# Designing a minibinder for a Caldilineae transcriptional repressor

The target is a transcriptional repressor from Caldilineae.

Target sequence: MSHDTFDYVSRIREQGYRMTMQRQVVLDAVCEAGGHTTIDAISRRVRSRMPHINRSTIYRTLEFLQAVNLVVSAHIAGRTMYEIAHPCSRHHHLICRGCGAEMELAHEVLAPVFEEITERTGFIVQVEHLVLEGLCPNCLGPEAERVEAGKGGV

Starting binder: GLSAEEKTRAYAEYLLRKLAERMREIERRIRRAAERGGPAGERYIRYLTRRLEAARDKYQEVLRELQ

Predicted starting complex, target first:
Amino acid sequence: MSHDTFDYVSRIREQGYRMTMQRQVVLDAVCEAGGHTTIDAISRRVRSRMPHINRSTIYRTLEFLQAVNLVVSAHIAGRTMYEIAHPCSRHHHLICRGCGAEMELAHEVLAPVFEEITERTGFIVQVEHLVLEGLCPNCLGPEAERVEAGKGGV
Amino acid sequence: GLSAEEKTRAYAEYLLRKLAERMREIERRIRRAAERGGPAGERYIRYLTRRLEAARDKYQEVLRELQ
């Protein structure tokens, strides 16, 4: 699972709330979906772990999680869909200076770098989008194979 | 199959393991920040300490539910 939902515990405490097991199991269920999910799918995941929690309780818990900005919802194809609200669950971009190709880079690839920056500087890094420029494999492939001195040419 | 109470107990035990792993990671980060020192390090240590306290409190809450 690429999410660690325990990062939200301190954030919720600062707002005066507790992250109860009920709230945690619902949050885990949304996170484990890996994208948009329905209340039916959330309910199945929740009940596989805490079977006593009924559907109306799950719905009210989702409302709480939305109110504290841990979950978002959208209407998709006439249904309410839920997803983790993830301020750092952003995508970043690679742009090739050679041909202009763009590629999406998942935030998780860069997360260790942001953590090291925080360790070194004390800044709590808040980033939604970064654009990194370089050369794509198409612009490197033949040249990389020919980058022997004297024969690579360019 | 597992009963409803056995499933809930298994999930609580899962949470305890994840919280323990998280607390150890936060403690490692605190040690690294202390080695670097300085005003930035002190601010980061205060931030990490609040997160550690929250994780410890959550750990105890989950543990009490296993009674």

All structures and outcomes here are computed predictions, unverified by experiment.

Design 1. Does swapping the binder's leucine 19 to methionine improve on the starting design, our parent sequence? Result: No, it is predicted to be a far poorer binder. Leu19 rests against the target's Phe6, and with methionine no reliable complex emerges. Branched leucine may fit that ring better than a longer, floppier chain.

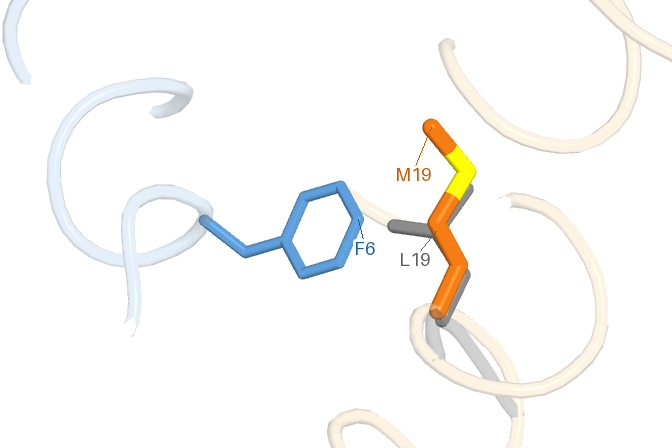
Leucine 19 to methionine, overlaid on the parent structure, with the old side chain gray, the new one orange and target Phe6 blue. These views use one predicted model apiece and draw its polar contacts as dashes; a bond that most other predictions lack is treated as absent in the text.

Design 2. Is binding diminished by swapping tyrosine 14 to isoleucine and arginine 22 to glutamate? Result: Yes, predicted binding falls sharply. Tyr14 only grazes target Arg49, while Arg22 forms salt bridges with target Asp4 and Asp7. The variant's placement is uncertain. Glutamate could repel those aspartates, but either swap may be responsible.

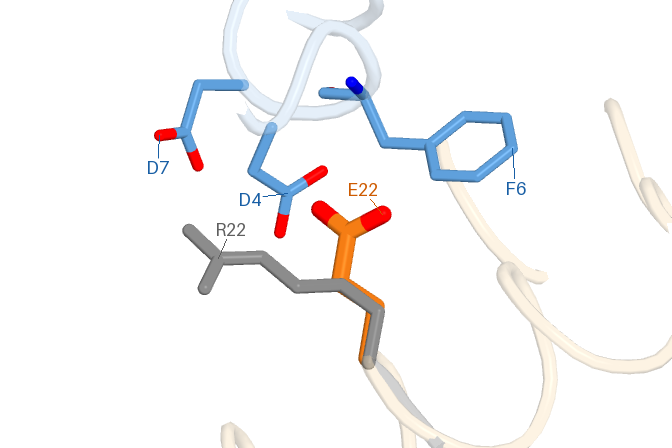
Arginine 22 to glutamate, overlaid on the parent structure beside target Asp4, Phe6 and Asp7.

Design 3. Would a variant with alanine 4 to asparagine and arginine 22 to isoleucine outcompete the parent sequence? Result: No, it is expected to lose badly. Ala4 sits against target Pro51, and isoleucine cannot reproduce Arg22's pairing with the target aspartates. No clear binding arrangement appears, and the swaps' effects cannot be separated.

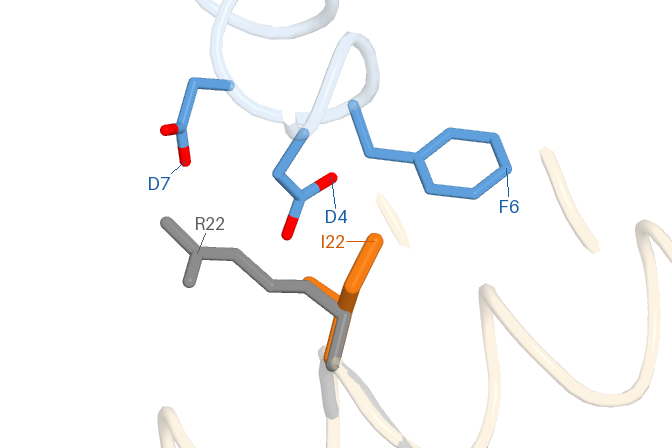
Arginine 22 to isoleucine, overlaid on the parent structure beside target Asp4, Phe6 and Asp7.

Design 4. Does the binder attach better after swapping arginine 43 to isoleucine? Result: No, its modelled attachment is much worse. Arg43, on the second helix, only brushes target Gly122, yet the variant cannot be placed reliably. That slight contact does not explain the loss.

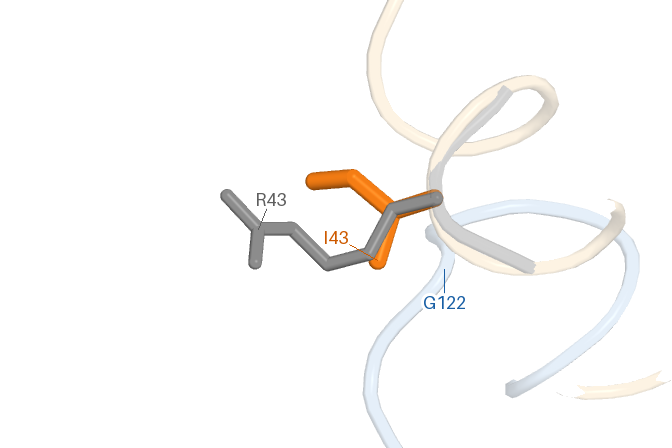
Arginine 43 to isoleucine, overlaid on the parent structure near target Gly122.

Design 5. Is tyrosine 11 to serine bad news for binding? Result: Yes, predicted binding suffers greatly. Tyr11, on the first helix, nestles among target Met21, Val25, Arg49 and Met50, hydrogen bonding to Asp28 and the Val25 backbone. The variant has no well-defined position, probably because serine is too short to fill that space or reach those partners.

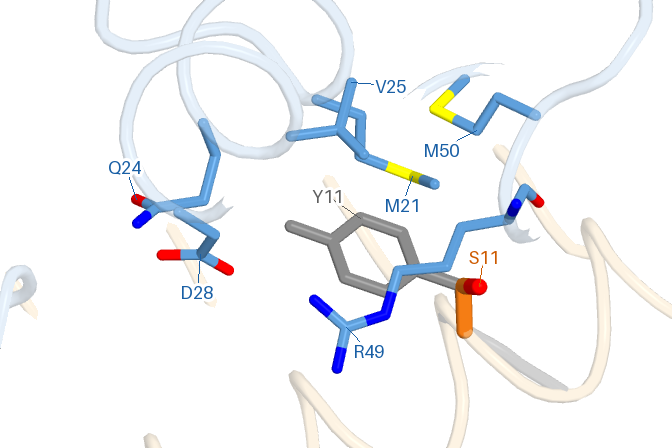
Tyrosine 11 to serine, overlaid on the parent structure among target Met21, Val25, Asp28, Arg49 and Met50.

Design 6. Is pairing alanine 40 to glycine with aspartate 57 to glutamate harmful or helpful? Result: Neither; the prediction is roughly neutral. Ala40 skims target Thr121 and Gly122, and glycine skims only the latter. Glu57 preserves the salt bridge to target Arg13, suggesting that either acid serves. Binder Tyr14 also gains contact with target Met1, but the parent sequence stays.

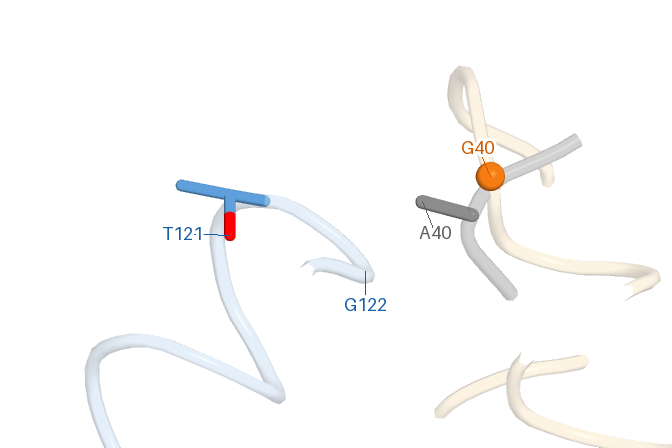
Alanine 40 to glycine near target Thr121 and Gly122.

Design 7. Does arginine 22 to tyrosine make a better binder than the parent sequence? Result: No, a far poorer one is predicted. Tyrosine removes the charge that pairs with target Asp4 and Asp7, and no dependable complex emerges. Its large, rigid ring may also fit poorly here.

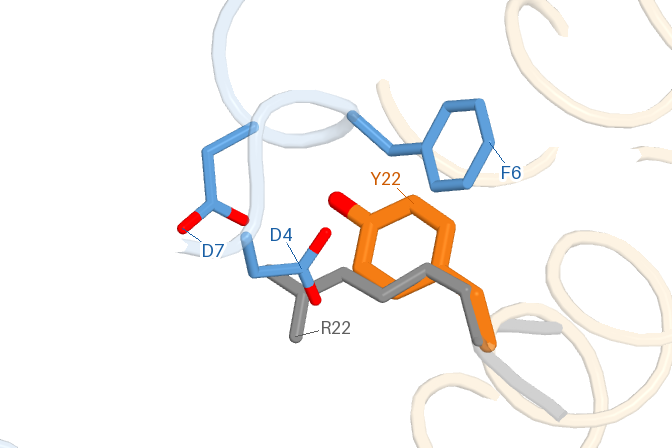
Arginine 22 to tyrosine, overlaid on the parent structure beside target Asp4, Phe6 and Asp7.

Design 8. Is binding diminished by arginine 36 to glutamate? Result: Yes, computed binding is greatly diminished. Arg36, on the first helix, lies near target Arg120, so reversing its charge might seem attractive, yet the variant's placement becomes uncertain. Repulsion from neighbouring target Glu119 is one possible reason.

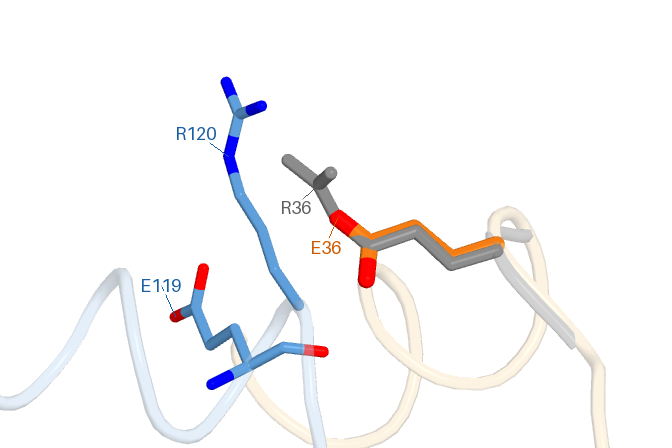
Arginine 36 to glutamate, overlaid on the parent structure near target Glu119 and Arg120.

Design 9. Would the alanine 40 to leucine variant outcompete the parent sequence? Result: Plausibly not; they are predicted to be evenly matched. Leucine turns a glancing touch into packing against target Thr121, while binder Arg22 loses its salt bridge to target Asp4. These changes may offset each other, and the swap is not kept.

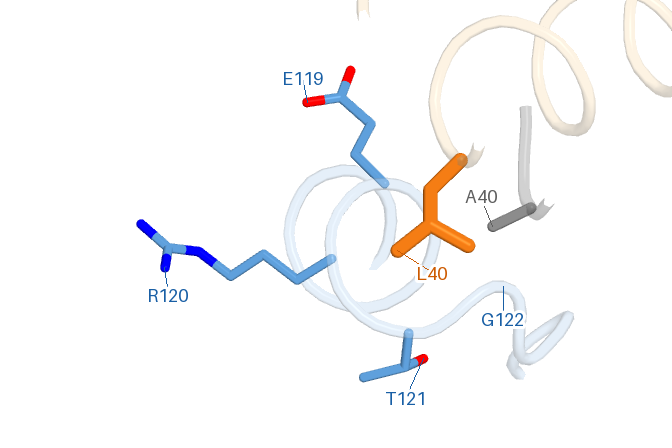
Alanine 40 to leucine beside target Glu119, Arg120, Thr121 and Gly122.

Design 10. Does the binder attach better with lysine 7 to valine and arginine 51 to histidine? Result: No, it is expected to attach far less well. Lys7 leans on target Pro51, while binder Arg51 pairs with target Asp7 and touches Ser10. The variant has no clear docking position. Shorter, mostly uncharged histidine could lose that salt bridge, though valine may also contribute.

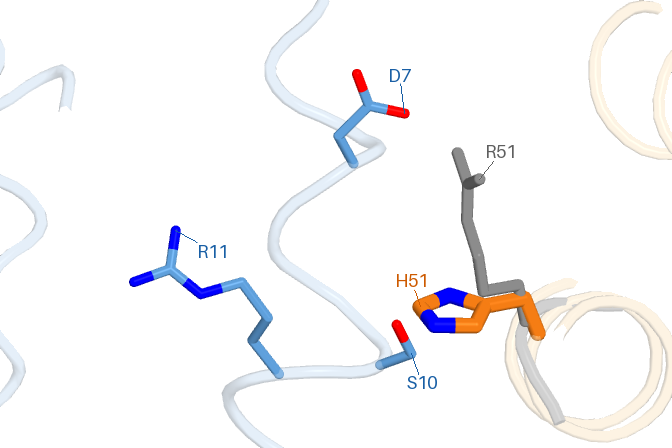
Arginine 51 to histidine, overlaid on the parent structure near target Asp7, Ser10 and Arg11.

Design 11. Is arginine 22 to phenylalanine bad news for binding? Result: Yes, modelled binding suffers badly. Like tyrosine, phenylalanine puts a bulky, uncharged ring where arginine meets target Asp4 and Asp7, and the complex is again poorly defined. Large aromatics seem unsuitable here, with or without a hydroxyl.

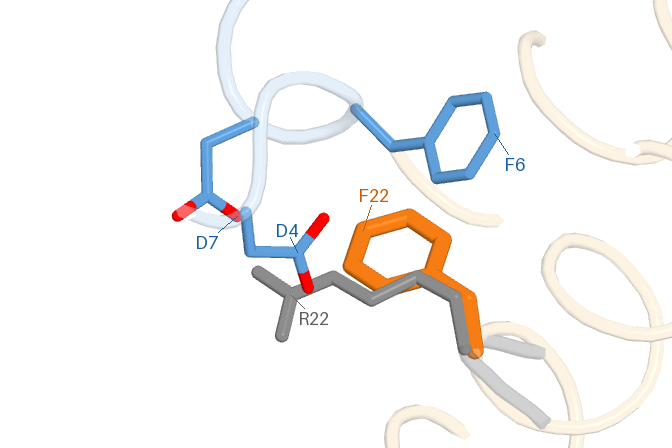
Arginine 22 to phenylalanine, overlaid on the parent structure beside target Asp4, Phe6 and Asp7.

Design 12. Is lysine 58 to glutamate harmful or helpful to the complex? Result: Helpful, by prediction, and this becomes the parent sequence. Lys58, on the second helix, touches target Met19 and hydrogen bonds to the Met19 and Thr20 backbones. Glu58 instead lies against target Arg13. Binder Arg22 gains packing with target Phe6, and binder Glu65 gains a hydrogen bond to the target's Met21 backbone. Removing a positive charge near Arg13 may help the helix settle.

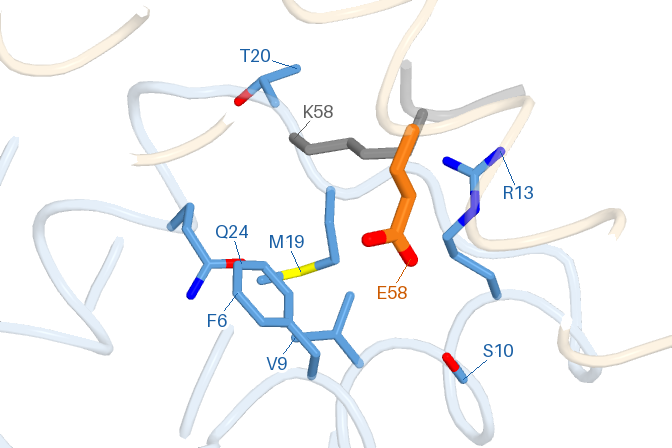
Lysine 58 to glutamate among target Val9, Arg13, Met19 and Thr20.

Design 13. Do arginine 36 to tyrosine and glutamate 65 to leucine make a better binder? Result: No, the prediction is far poorer. In the new parent sequence, Arg36 forms salt bridges with target Glu116 and Glu119, and Glu65 hydrogen bonds to the target's Met21 backbone. The replacement side chains cannot reproduce those interactions, so either could explain why no convincing complex appears.

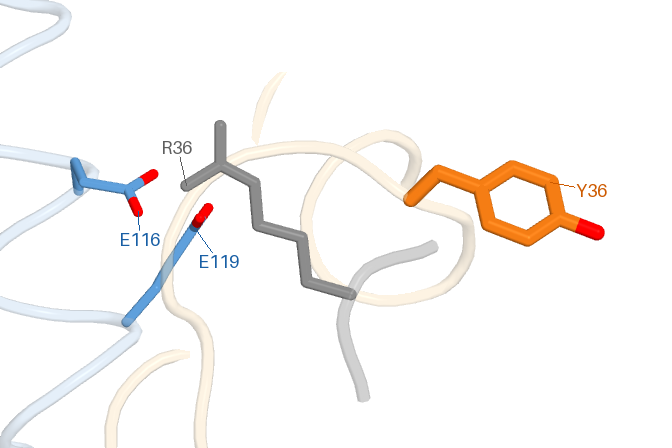
Arginine 36 to tyrosine, overlaid on the parent structure near target Glu116 and Glu119.

Design 14. Is binding diminished by arginine 22 to histidine? Result: No, predicted binding is about the same, and the parent sequence stays. Histidine keeps contact with target Phe6 but drops the Asp7 salt bridge, while binder Ala54 gains contact with target Ser10. That bridge therefore seems dispensable here. Histidine's smaller, polar ring may fit better than the earlier replacements, although those were tried without Glu58.

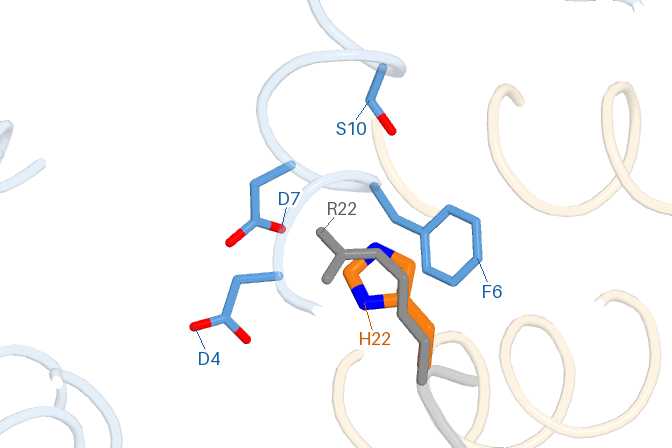
Arginine 22 to histidine beside target Asp4, Phe6, Asp7 and Ser10.

Design 15. Would a variant with alanine 12 to glycine and glutamate 21 to arginine outcompete the parent sequence? Result: Yes, it is predicted to win by a wide margin, and both swaps carry forward. Gly12 only grazes target Met21, where alanine packed, and binder position 21 has no consistent target contact before or after. On the first helix, Lys18, Leu19 and Arg22 lose packing against target Phe6. On the second, Arg50 gains a salt bridge to target Glu14, while Ala54 and Glu58 gain packing against target Ser10 and Met19, respectively. The binder may be reseating itself, but neither swap can take the credit alone.

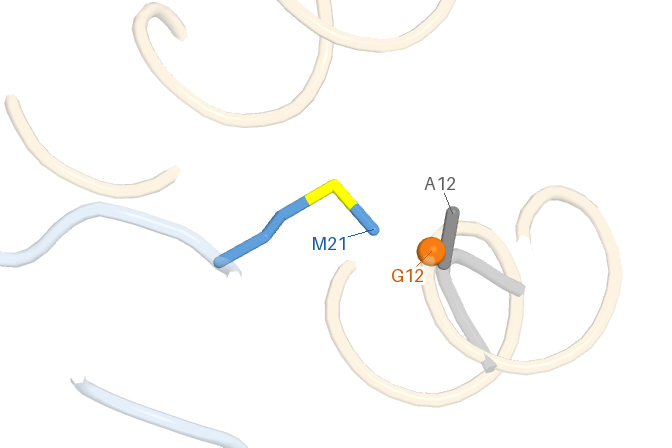
Alanine 12 to glycine beside target Met21.

Design 16. Does the binder attach better after glutamate 58 to phenylalanine? Result: Yes, modelled attachment improves, and the swap is kept. Glu58 by now contacts target Val9 and Met19, and phenylalanine extends that packing to Thr20 and Gln24. Binder Ile26 and Arg51 gain contact with target Phe6, though Arg50 loses its bridge to target Glu14. A hydrophobic ring probably fills this partly greasy patch better than either charged side chain.

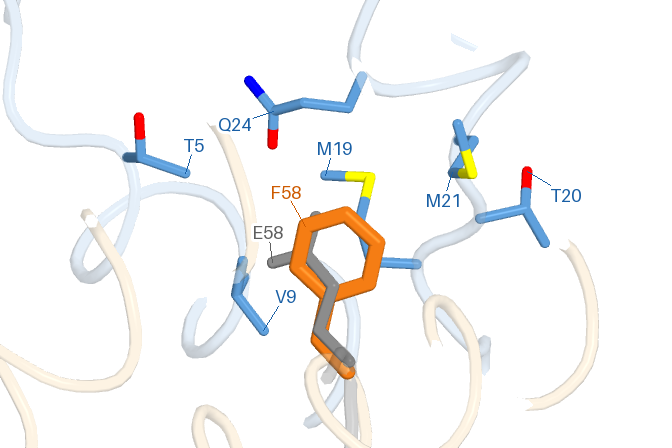
Glutamate 58 to phenylalanine among target Val9, Met19, Thr20 and Gln24.

The best design overall combines alanine 12 to glycine, glutamate 21 to arginine and lysine 58 to phenylalanine. It is predicted to bind far better than the start, with a confidently modelled interface.

Final binder: GLSAEEKTRAYGEYLLRKLARRMREIERRIRRAAERGGPAGERYIRYLTRRLEAARDFYQEVLRELQ

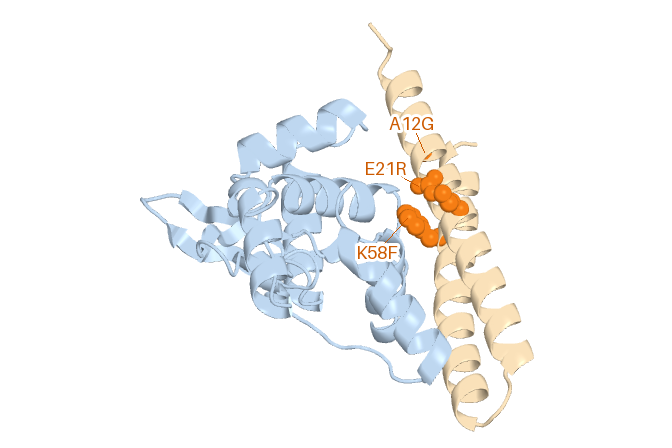
The final complex, with the target pale blue, the binder pale orange and side chains changed from the start as orange spheres.

What does this target want? The predictions favor aromatic anchors on both binder helices: Tyr11, packing around target Val25 and Met50 and hydrogen bonding to Asp28, and Phe58, covering target Val9 and Met19. They also favor Gly12 and Arg21, tested only together. Around the anchors, the final model pairs opposite charges: binder Glu53 and Asp57 with target Arg13, Arg22 with target Asp4, and Arg29 and Arg32 with target Glu115 and Glu119. Binder Ile26 and Ala55 add nonpolar packing at target Phe6, as Val62 and Leu66 do at target Met21.

Binder position 40 appears tolerant, and histidine can serve at 22 alongside Glu58. In the starting background, the predictions argue against serine at 11, methionine at 19, large aromatics at 22, glutamate at 36 and isoleucine at 43.